Mutating a nanobody against a hydrogenase maturation protease

Our target was a hydrogenase maturation protease from Pseudomonadota: MSVVVFAVGNPSRGDDALGPLLMAGLEQQARPGVHLVSDFQLQIEHALDLEGHQLALFIDAGTGTPAPFDFREIGPAATRPVSSHALAPEAVLQVYADIQRRPPPAAFVLCVCGEDFRLGEGLSPAAERNLAAARGHLERCLEQADPACWRRYIDSLAASELST

We began with this nanobody, numbered sequentially rather than by an antibody scheme: QVQLVESGGGLVQAGGSLRLSCAASERSFSSYVMGWFRQAPGKEREFVAAINWNGRSTDYADSVKGRFTISRDNNKNTISLQMNSLKPEDTAVYYCAALKFIYDGGKLTIEFHWGQGTQVTVSS

Folding the sequences together gives this model.
């Protein structure tokens, strides 16, 4: 299954480096069928990068995100979660649907919990731990790049939150 | 090791403009994310602007959006910061930075390479 992975963040702004660091890891792996797109923030033209793929993953960082990360399915919509970036992934999906006159690929967000976006140097200690957890989840997702598998991972994470 | 040299600082009146430049010595310049930071007396260094390796994407601190423009020329190994509508609060030493991603023992980190800085003073 063909997957496009977007990672957004500014590597010069503290914990906003979380997305870029995950992307740099993926770039070293050269996974077949995984197309990689990186930027400081999402742009309208990123809707074009969705074409030809069956699955999309948006990697971001945010202060309102539960630790270690939040993983959820999204669709085209006006709903815009709080993030460090101007354009929400749901808006990119909506732009695709408007231009192509068909539904976008199944899409998911991996939002890594960050704490300090003010300084340029290094991750906070909490973000270091969150990066490691997010990297493990990301690798698991890409080993089984399938929407049904990713929906089961979401259900599994929700069940884990309800247990002691 | 990349070496970065800033130029173009100076004294300017409020409302004026300056253009900073940063020359890089390394042949792989086009693979770096480049940025500008600044440090006012008694304050911590703060982010100003960044530009990705292909020059298409930029990011700005809220305090400078709409007034400052970062650009890069990969053929000349330079970045620039056009500073318009300058305010006294923009007074600082401005540093050029290059960001290098480092793999070491399976860990990925970001190493910052800094220039020596150039003084910008905005008088009222």
């Amino acid at each position: 299954m063909s997957v496009v992975v977007f990672a957004v963040g500014n590597p010069s702004r503290g914990d906003d480096a979380l997305g870029p660091l995950l992307m740099a890891g993926l770039e070293q792996q050269a996974r077949p069928g995984v197309h990689l797109v990186s930027d400081f923030q999402l742009q309208i033209e990123h809707a074009l990068d969705l074409e030809g793929h069956q699955l999309a993953l948006f990697i971001d960082a945010g202060t309102g995100t539960p630790a270690p990360f939040d993983f959820r399915e999204i669709g085209p919509a006006a709903t815009r979660p709080v993030s460090s970036h101007a354009l929400a992934p749901e808006a990119v999906l909506q732009v695709y649907a408007d231009i192509q006159r068909r539904p976008p690929p199944a899409a998911f967000v991996l939002c890594v919990c960050g704490e300090d976006f003010r300084l340029g140097e290094g991750l906070s200690p909490a973000a270091e731990r969150n990066l490691a957890a997010a990297r493990g989840h990301l690798e698991r997702c890409l080993e089984q790049a399938d929407p049904a598998c990713w929906r089961r991972y979401i259900d599994s994470l929700a069940a884990s939150e309800l247990s002691t | 090791q990349v070496q970065l040299v800033e130029s173009g600082g100076g004294l300017v009146q409020a409302g004026g403009s300056l253009r900073l430049s940063c020359a890089a010595s390394e042949r792989s310049f086009s693979s770096y994310v480049m940025g500008w930071f600044r440090q006012a007396p008694g304050k911590e260094r703060e982010f100003v602007a960044a530009i990705n390796w292909n020059g298409r994407s930029t990011d700005y601190a809220d305090s400078v959006k709409g007034r400052f423009t970062i650009s890069r020329d990969n053929n000349k190994n330079t970045i620039s910061l056009q500073m318009n509508s300058l305010k006294p609060e923009d007074t600082a030493v401005y540093y050029c930075a290059a960001l290098k991603f480092i793999y070491d023992g399976g860990k990925l980190t970001i190493e910052f390479h800094w220039g020596q800085g150039t003084q910008v003073t905005v008088s009222s």

All the structures and binding outcomes that follow were computed, and none was measured.

1. The first design carried S57K in CDR2, and it was predicted to bind far more weakly than the starting nanobody. The binder's Ser57 had hydrogen-bonded to target Asp39 and rested against target Phe40. Lysine might seem a natural partner for an aspartate, but no reliable binding arrangement emerged, perhaps because it was too long for the serine's place. The starting nanobody remained the template, meaning the best design so far.

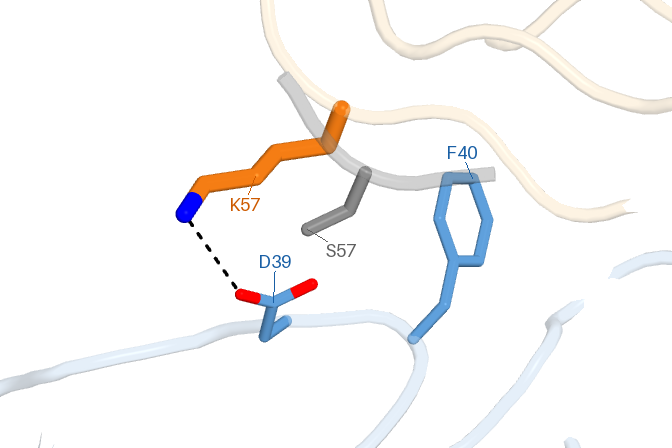
S57K is shown with the old side chain in gray, the new one in orange, and target Asp39 and Phe40 in blue. Throughout, dashed lines are the polar contacts of just the one model drawn; only those that persist from model to model count as bonds in the text.

2. With L99Y and L108M in CDR3, computed binding went down. Tyr99 kept the leucine's contacts with target Pro11 and Ser12 and added a hydrogen bond to Ser12. Met108 still touched target Ala24 but traded Leu21 for Gly25, while binder Val33 lost target Pro11. The new hydrogen bond apparently could not make up for the altered packing, and neither mutation was kept.

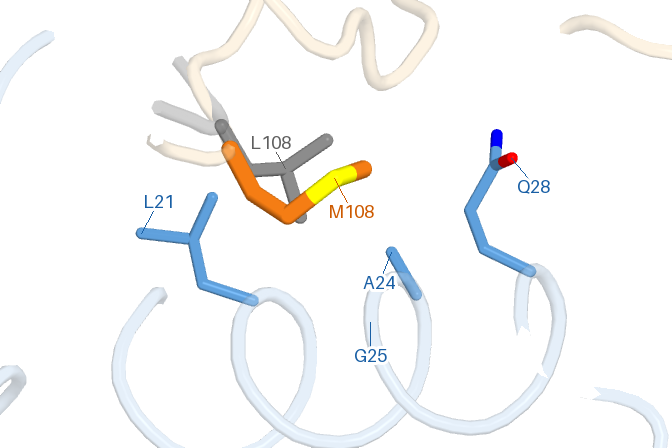
L108M is shown beside target Leu21, Ala24, Gly25 and Gln28.

3. Pairing I102V with F112Y also underperformed the template in silico. Binder position 102 had no lasting contact with the target in either form. Phe112 had lain against target Ser12, Gly120 and Glu121; tyrosine gave up Ser12 and hydrogen-bonded to the backbone of target Pro11 and Gly120. Stripping water from a hydroxyl can cost more than its new bonds repay, though I102V may have contributed too.

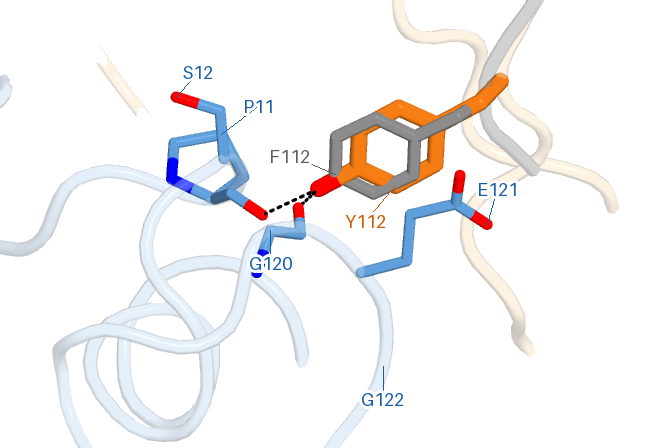
F112Y appears with target Pro11, Ser12, Gly120 and Glu121.

4. The combination of A50K and D59Q was predicted to impair binding severely. In the template, both binder residues touched target Phe40, and Asp59 also formed a hydrogen bond with target Asn10 and a salt bridge with target Arg13. The mutant could not be placed with confidence. Losing the salt bridge or crowding Phe40 with a lysine could each explain that.

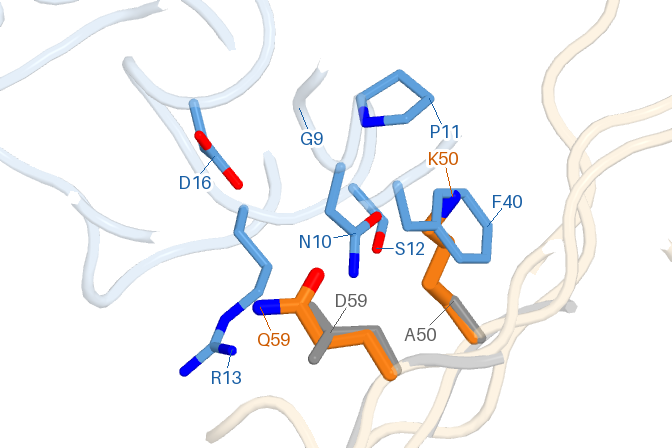
D59Q and A50K are laid onto the earlier design's pose, near target Asn10, Arg13, Asp16 and Phe40.

5. A design with S57A and D59H ranked far worse than the template. Alanine lacked the hydroxyl that had bonded to target Asp39, and histidine lacked the negative charge that had paired with target Arg13. With no dependable complex to inspect, we could only infer that these polar links had helped anchor CDR2.

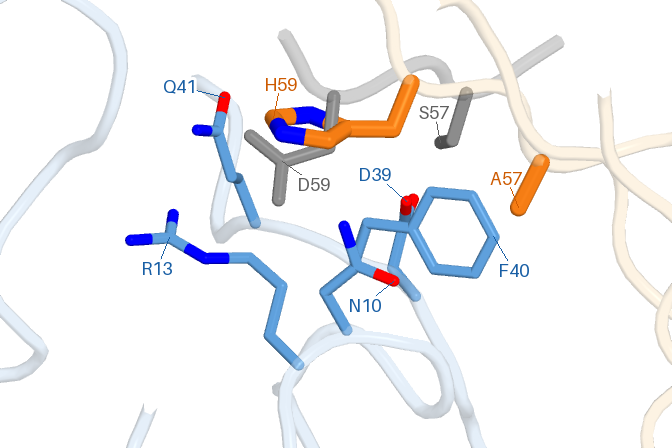
D59H and S57A are drawn with target Asn10, Arg13, Asp39 and Phe40.

6. When S57Y came with D59Q, computed binding fell steeply, and the template stayed. A bulky ring replaced the small serine beside target Asp39, and a neutral amide replaced the charge facing target Arg13. The bound geometry was again uncertain. Each design lacking binder Asp59 had fared badly, which suggested that its charge mattered, although it had never been changed alone.

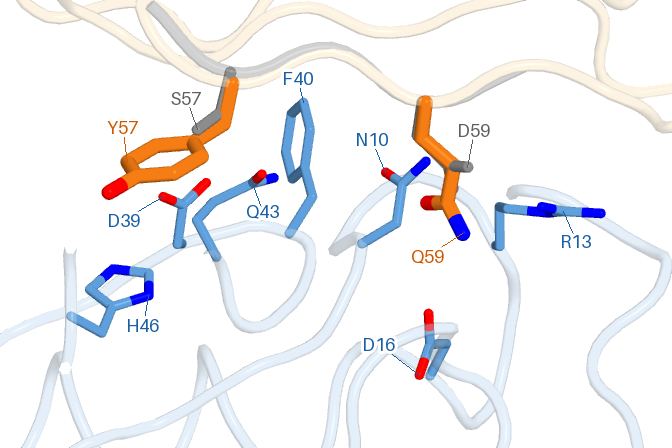
S57Y and D59Q are overlaid on the earlier design's pose, with target Asn10, Arg13, Asp39 and Phe40.

7. Next came I51V with L99F, which underperformed heavily in silico and was dropped. Binder Ile51 had only grazed target Phe40, whereas Leu99 had sat against target Pro11 and Ser12. An aromatic ring may have fitted that loop poorly. Yet the Tyr99 design had kept a defined interface and this one did not, so ring size alone could not explain so large a fall.

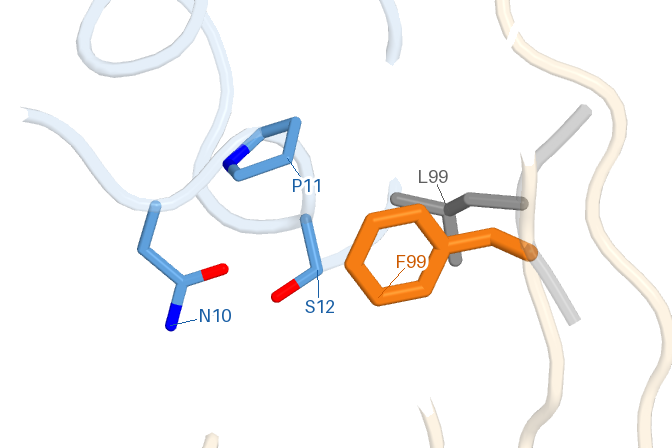
L99F is seen next to target Asn10, Pro11 and Ser12.

8. The design combining F101A and T109K was predicted to bind far more tightly, and it became the template. Binder Phe101 had touched target Pro11, Pro20, Leu21 and Ala24, while alanine reached only Pro20 and Leu21. Position 109 merely brushed target Leu21 before and after. Elsewhere, binder Tyr103 gained target Arg135 and binder Leu108 gained target Leu131 and Arg135, although binder Phe112 lost target Ser12. Removing the ring plausibly let CDR3 settle against another helix, but neither mutation was tested alone.

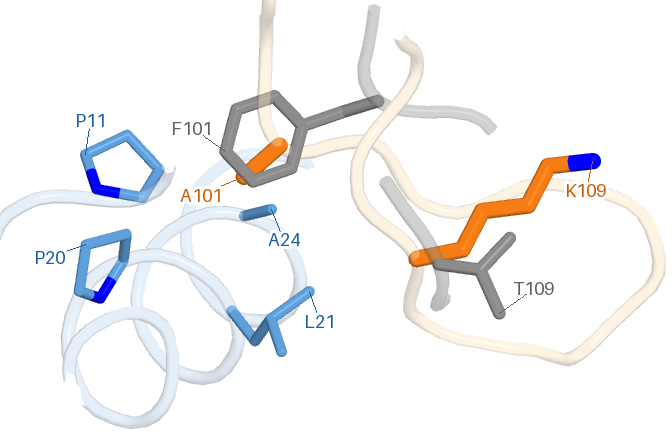
F101A and T109K are shown with target Pro11, Pro20, Leu21 and Ala24.

9. On this new template, S57A with L108Q was predicted to impair binding. Ala57 still touched target Phe40 but lost the hydrogen bond to Asp39. Gln108 bonded to the backbone of target Leu21 and stayed against Leu21 and Leu131, while letting go of Ala24 and Arg135. Either the missing hydroxyl or a polar amide on a largely nonpolar patch could have been responsible.

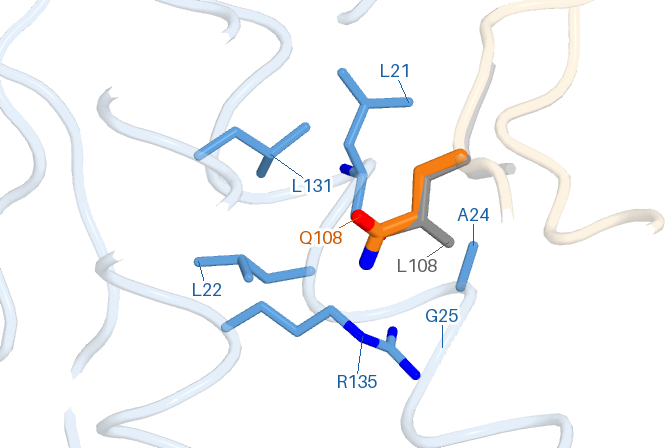
L108Q appears among target Leu21, Ala24, Leu131 and Arg135.

10. The single mutation N52G ranked worse. In the template, binder Asn52 hydrogen-bonded to target Asp39 and leaned on target Phe40, whereas glycine scarcely reached Phe40. The lost contacts were the likely cause, and glycine may also have loosened CDR2.

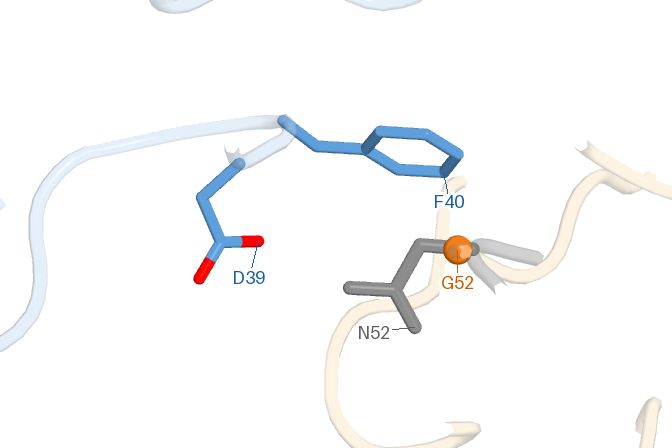
N52G is drawn beside target Asp39 and Phe40.

11. With R56Y, computed binding dropped below the template's. Neither arginine nor tyrosine held a steady contact with the target, so direct contacts did not explain the result. Farther away, binder Glu44 came near the like charge of target Glu121, binder Phe112 lost that same glutamate, and binder Tyr103 gained target Gly25.

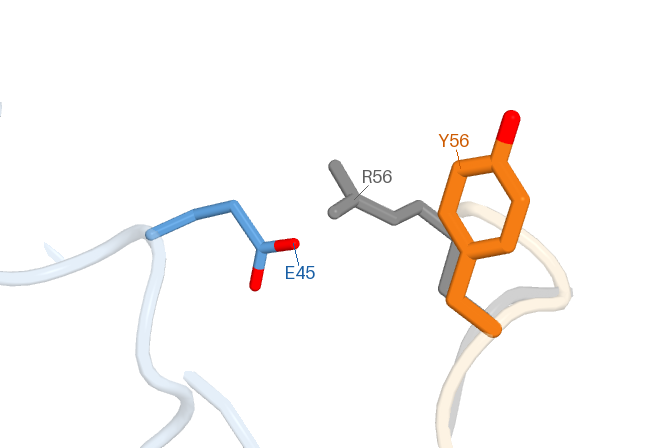
R56Y is shown with target Glu45.

12. L108Y left predicted binding about the same, so the template kept its leucine. Tyrosine retained the contacts with target Leu21, Leu131 and Arg135 and exchanged Ala24 for Leu22. This helical patch seemed to have room for a larger, mostly nonpolar side chain without rewarding it.

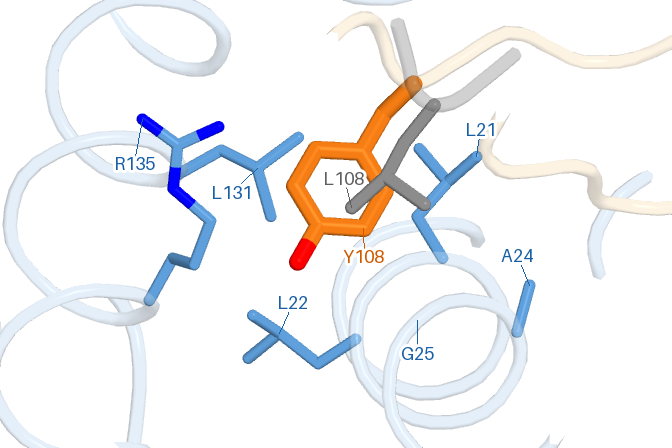
L108Y is seen among target Leu21, Leu22, Ala24, Leu131 and Arg135.

13. The charge reversal K109E ranked about level with the template and was not carried forward. Both side chains only skimmed target Leu21, and a new hydrogen bond from binder Tyr103 to target Arg135 brought no clear benefit. This indifference to charge hinted that the gain in design 8 owed more to F101A than to T109K.

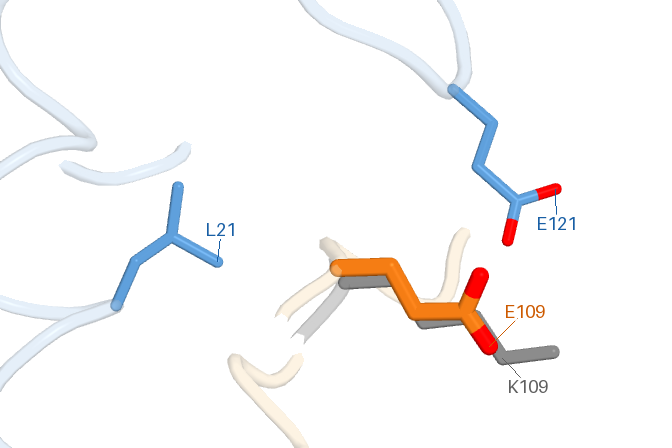
K109E appears with target Leu21 and Glu121.

14. Together, L99K and F112Y were predicted to weaken binding greatly, leaving the template unchanged. Binder Leu99 had rested on target Pro11 and Ser12, and binder Phe112 on target Glu121, but the mutant yielded no trustworthy complex. Burying a charge against the proline was a plausible cause, though F112Y had also appeared in an earlier design that ranked worse.

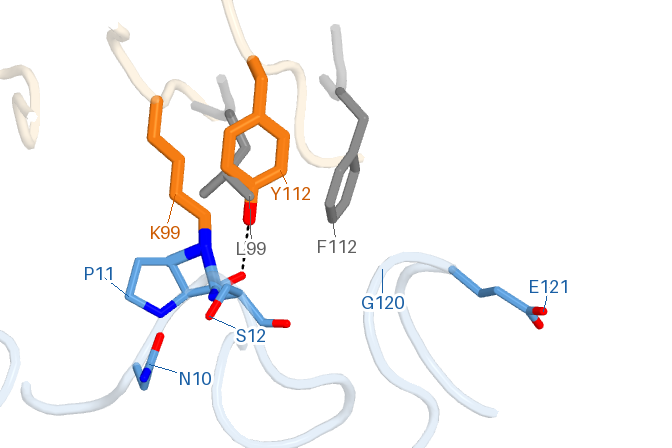
L99K and F112Y are drawn with target Pro11, Ser12, Gly120 and Glu121.

15. On its own, S57L underperformed the template in silico. Leucine touched target Asp39, Phe40 and Gln43, but it could not reproduce the serine's hydrogen bond to Asp39. Taken with the lysine result, this suggested that a short hydrogen-bond donor suited the spot better than added bulk.

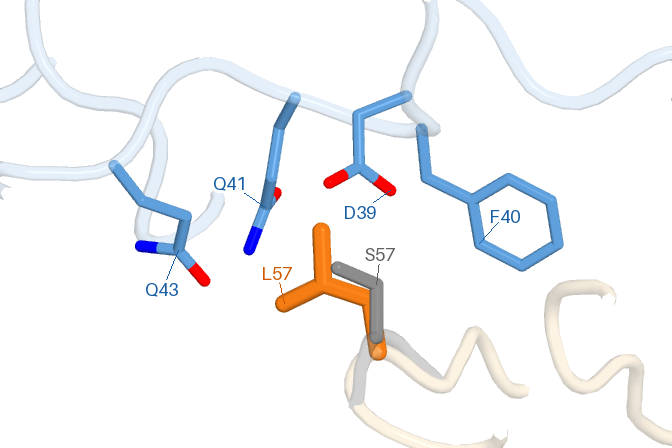
S57L is shown near target Asp39, Phe40, Gln41 and Gln43.

16. L99I was predicted to improve binding, and it was kept. Isoleucine touched target Pro11 and Ser12 just as leucine had, while binder Phe112 regained target Ser12 and binder Phe47 lost it. Branching closer to the backbone may have given a snugger fit, though the contacts alone did not settle why.

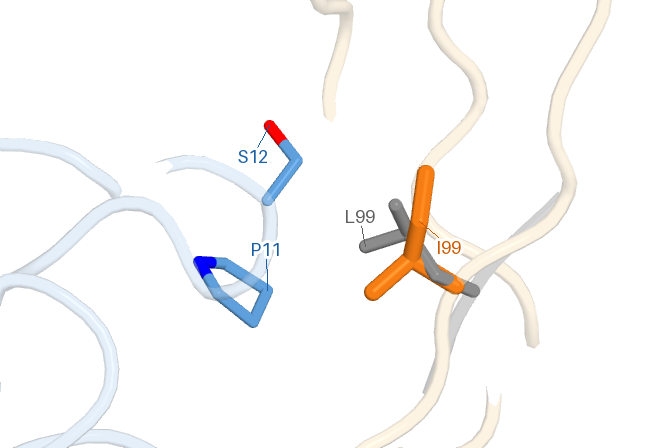
L99I is seen beside target Pro11 and Ser12.

The best design overall carried F101A, T109K and L99I, and it ranked far better in silico than the starting nanobody.

Its sequence was: QVQLVESGGGLVQAGGSLRLSCAASERSFSSYVMGWFRQAPGKEREFVAAINWNGRSTDYADSVKGRFTISRDNNKNTISLQMNSLKPEDTAVYYCAAIKAIYDGGKLKIEFHWGQGTQVTVSS

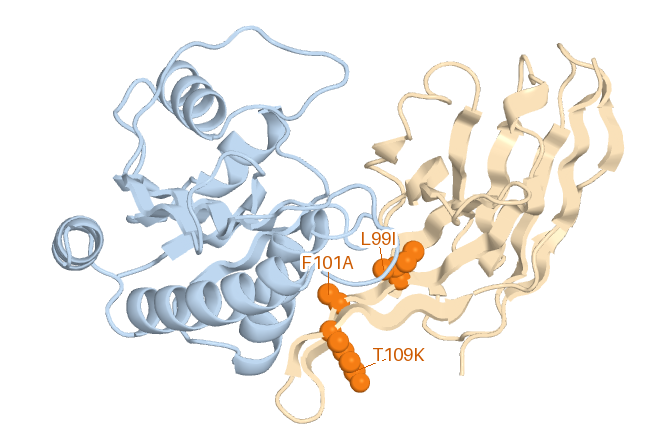
The whole final complex shows the target in pale blue and the binder in pale orange, with the side chains from L99I, F101A and T109K as orange spheres.

So what did this target want from a binder? In CDR2, the predictions favored compact side chains around target Phe40: a small Ala50, an Asn52 to lean on the ring, a Ser57 to bond with target Asp39, and an acidic Asp59 to meet target Asn10 and Arg13. The evidence was most direct at positions 52 and 57, which were mutated alone.

In CDR3, they favored nonpolar side chains of suitable shape. That meant isoleucine at 99 against target Pro11 and Ser12, probably a small residue at 101 by target Pro20 and Leu21, and leucine or tyrosine at 108 spanning target Leu21, Leu131 and Arg135. Phenylalanine appeared preferable to tyrosine at 112, while position 109 accepted either charge. The binder's Val33, Phe37, Phe47, Trp53, Tyr103, Ile110 and Trp114 completed the interface but were never varied.

The predictions argued against lengthening residue 57 or stripping residue 52 to glycine. Less directly, through paired mutations, they disfavored removing the charge at 59, putting lysine at 50, or placing a charge or ring at 99. An extra hydrogen bond was no guarantee of better computed binding, and both gains seemed instead to come from a better fit of CDR3.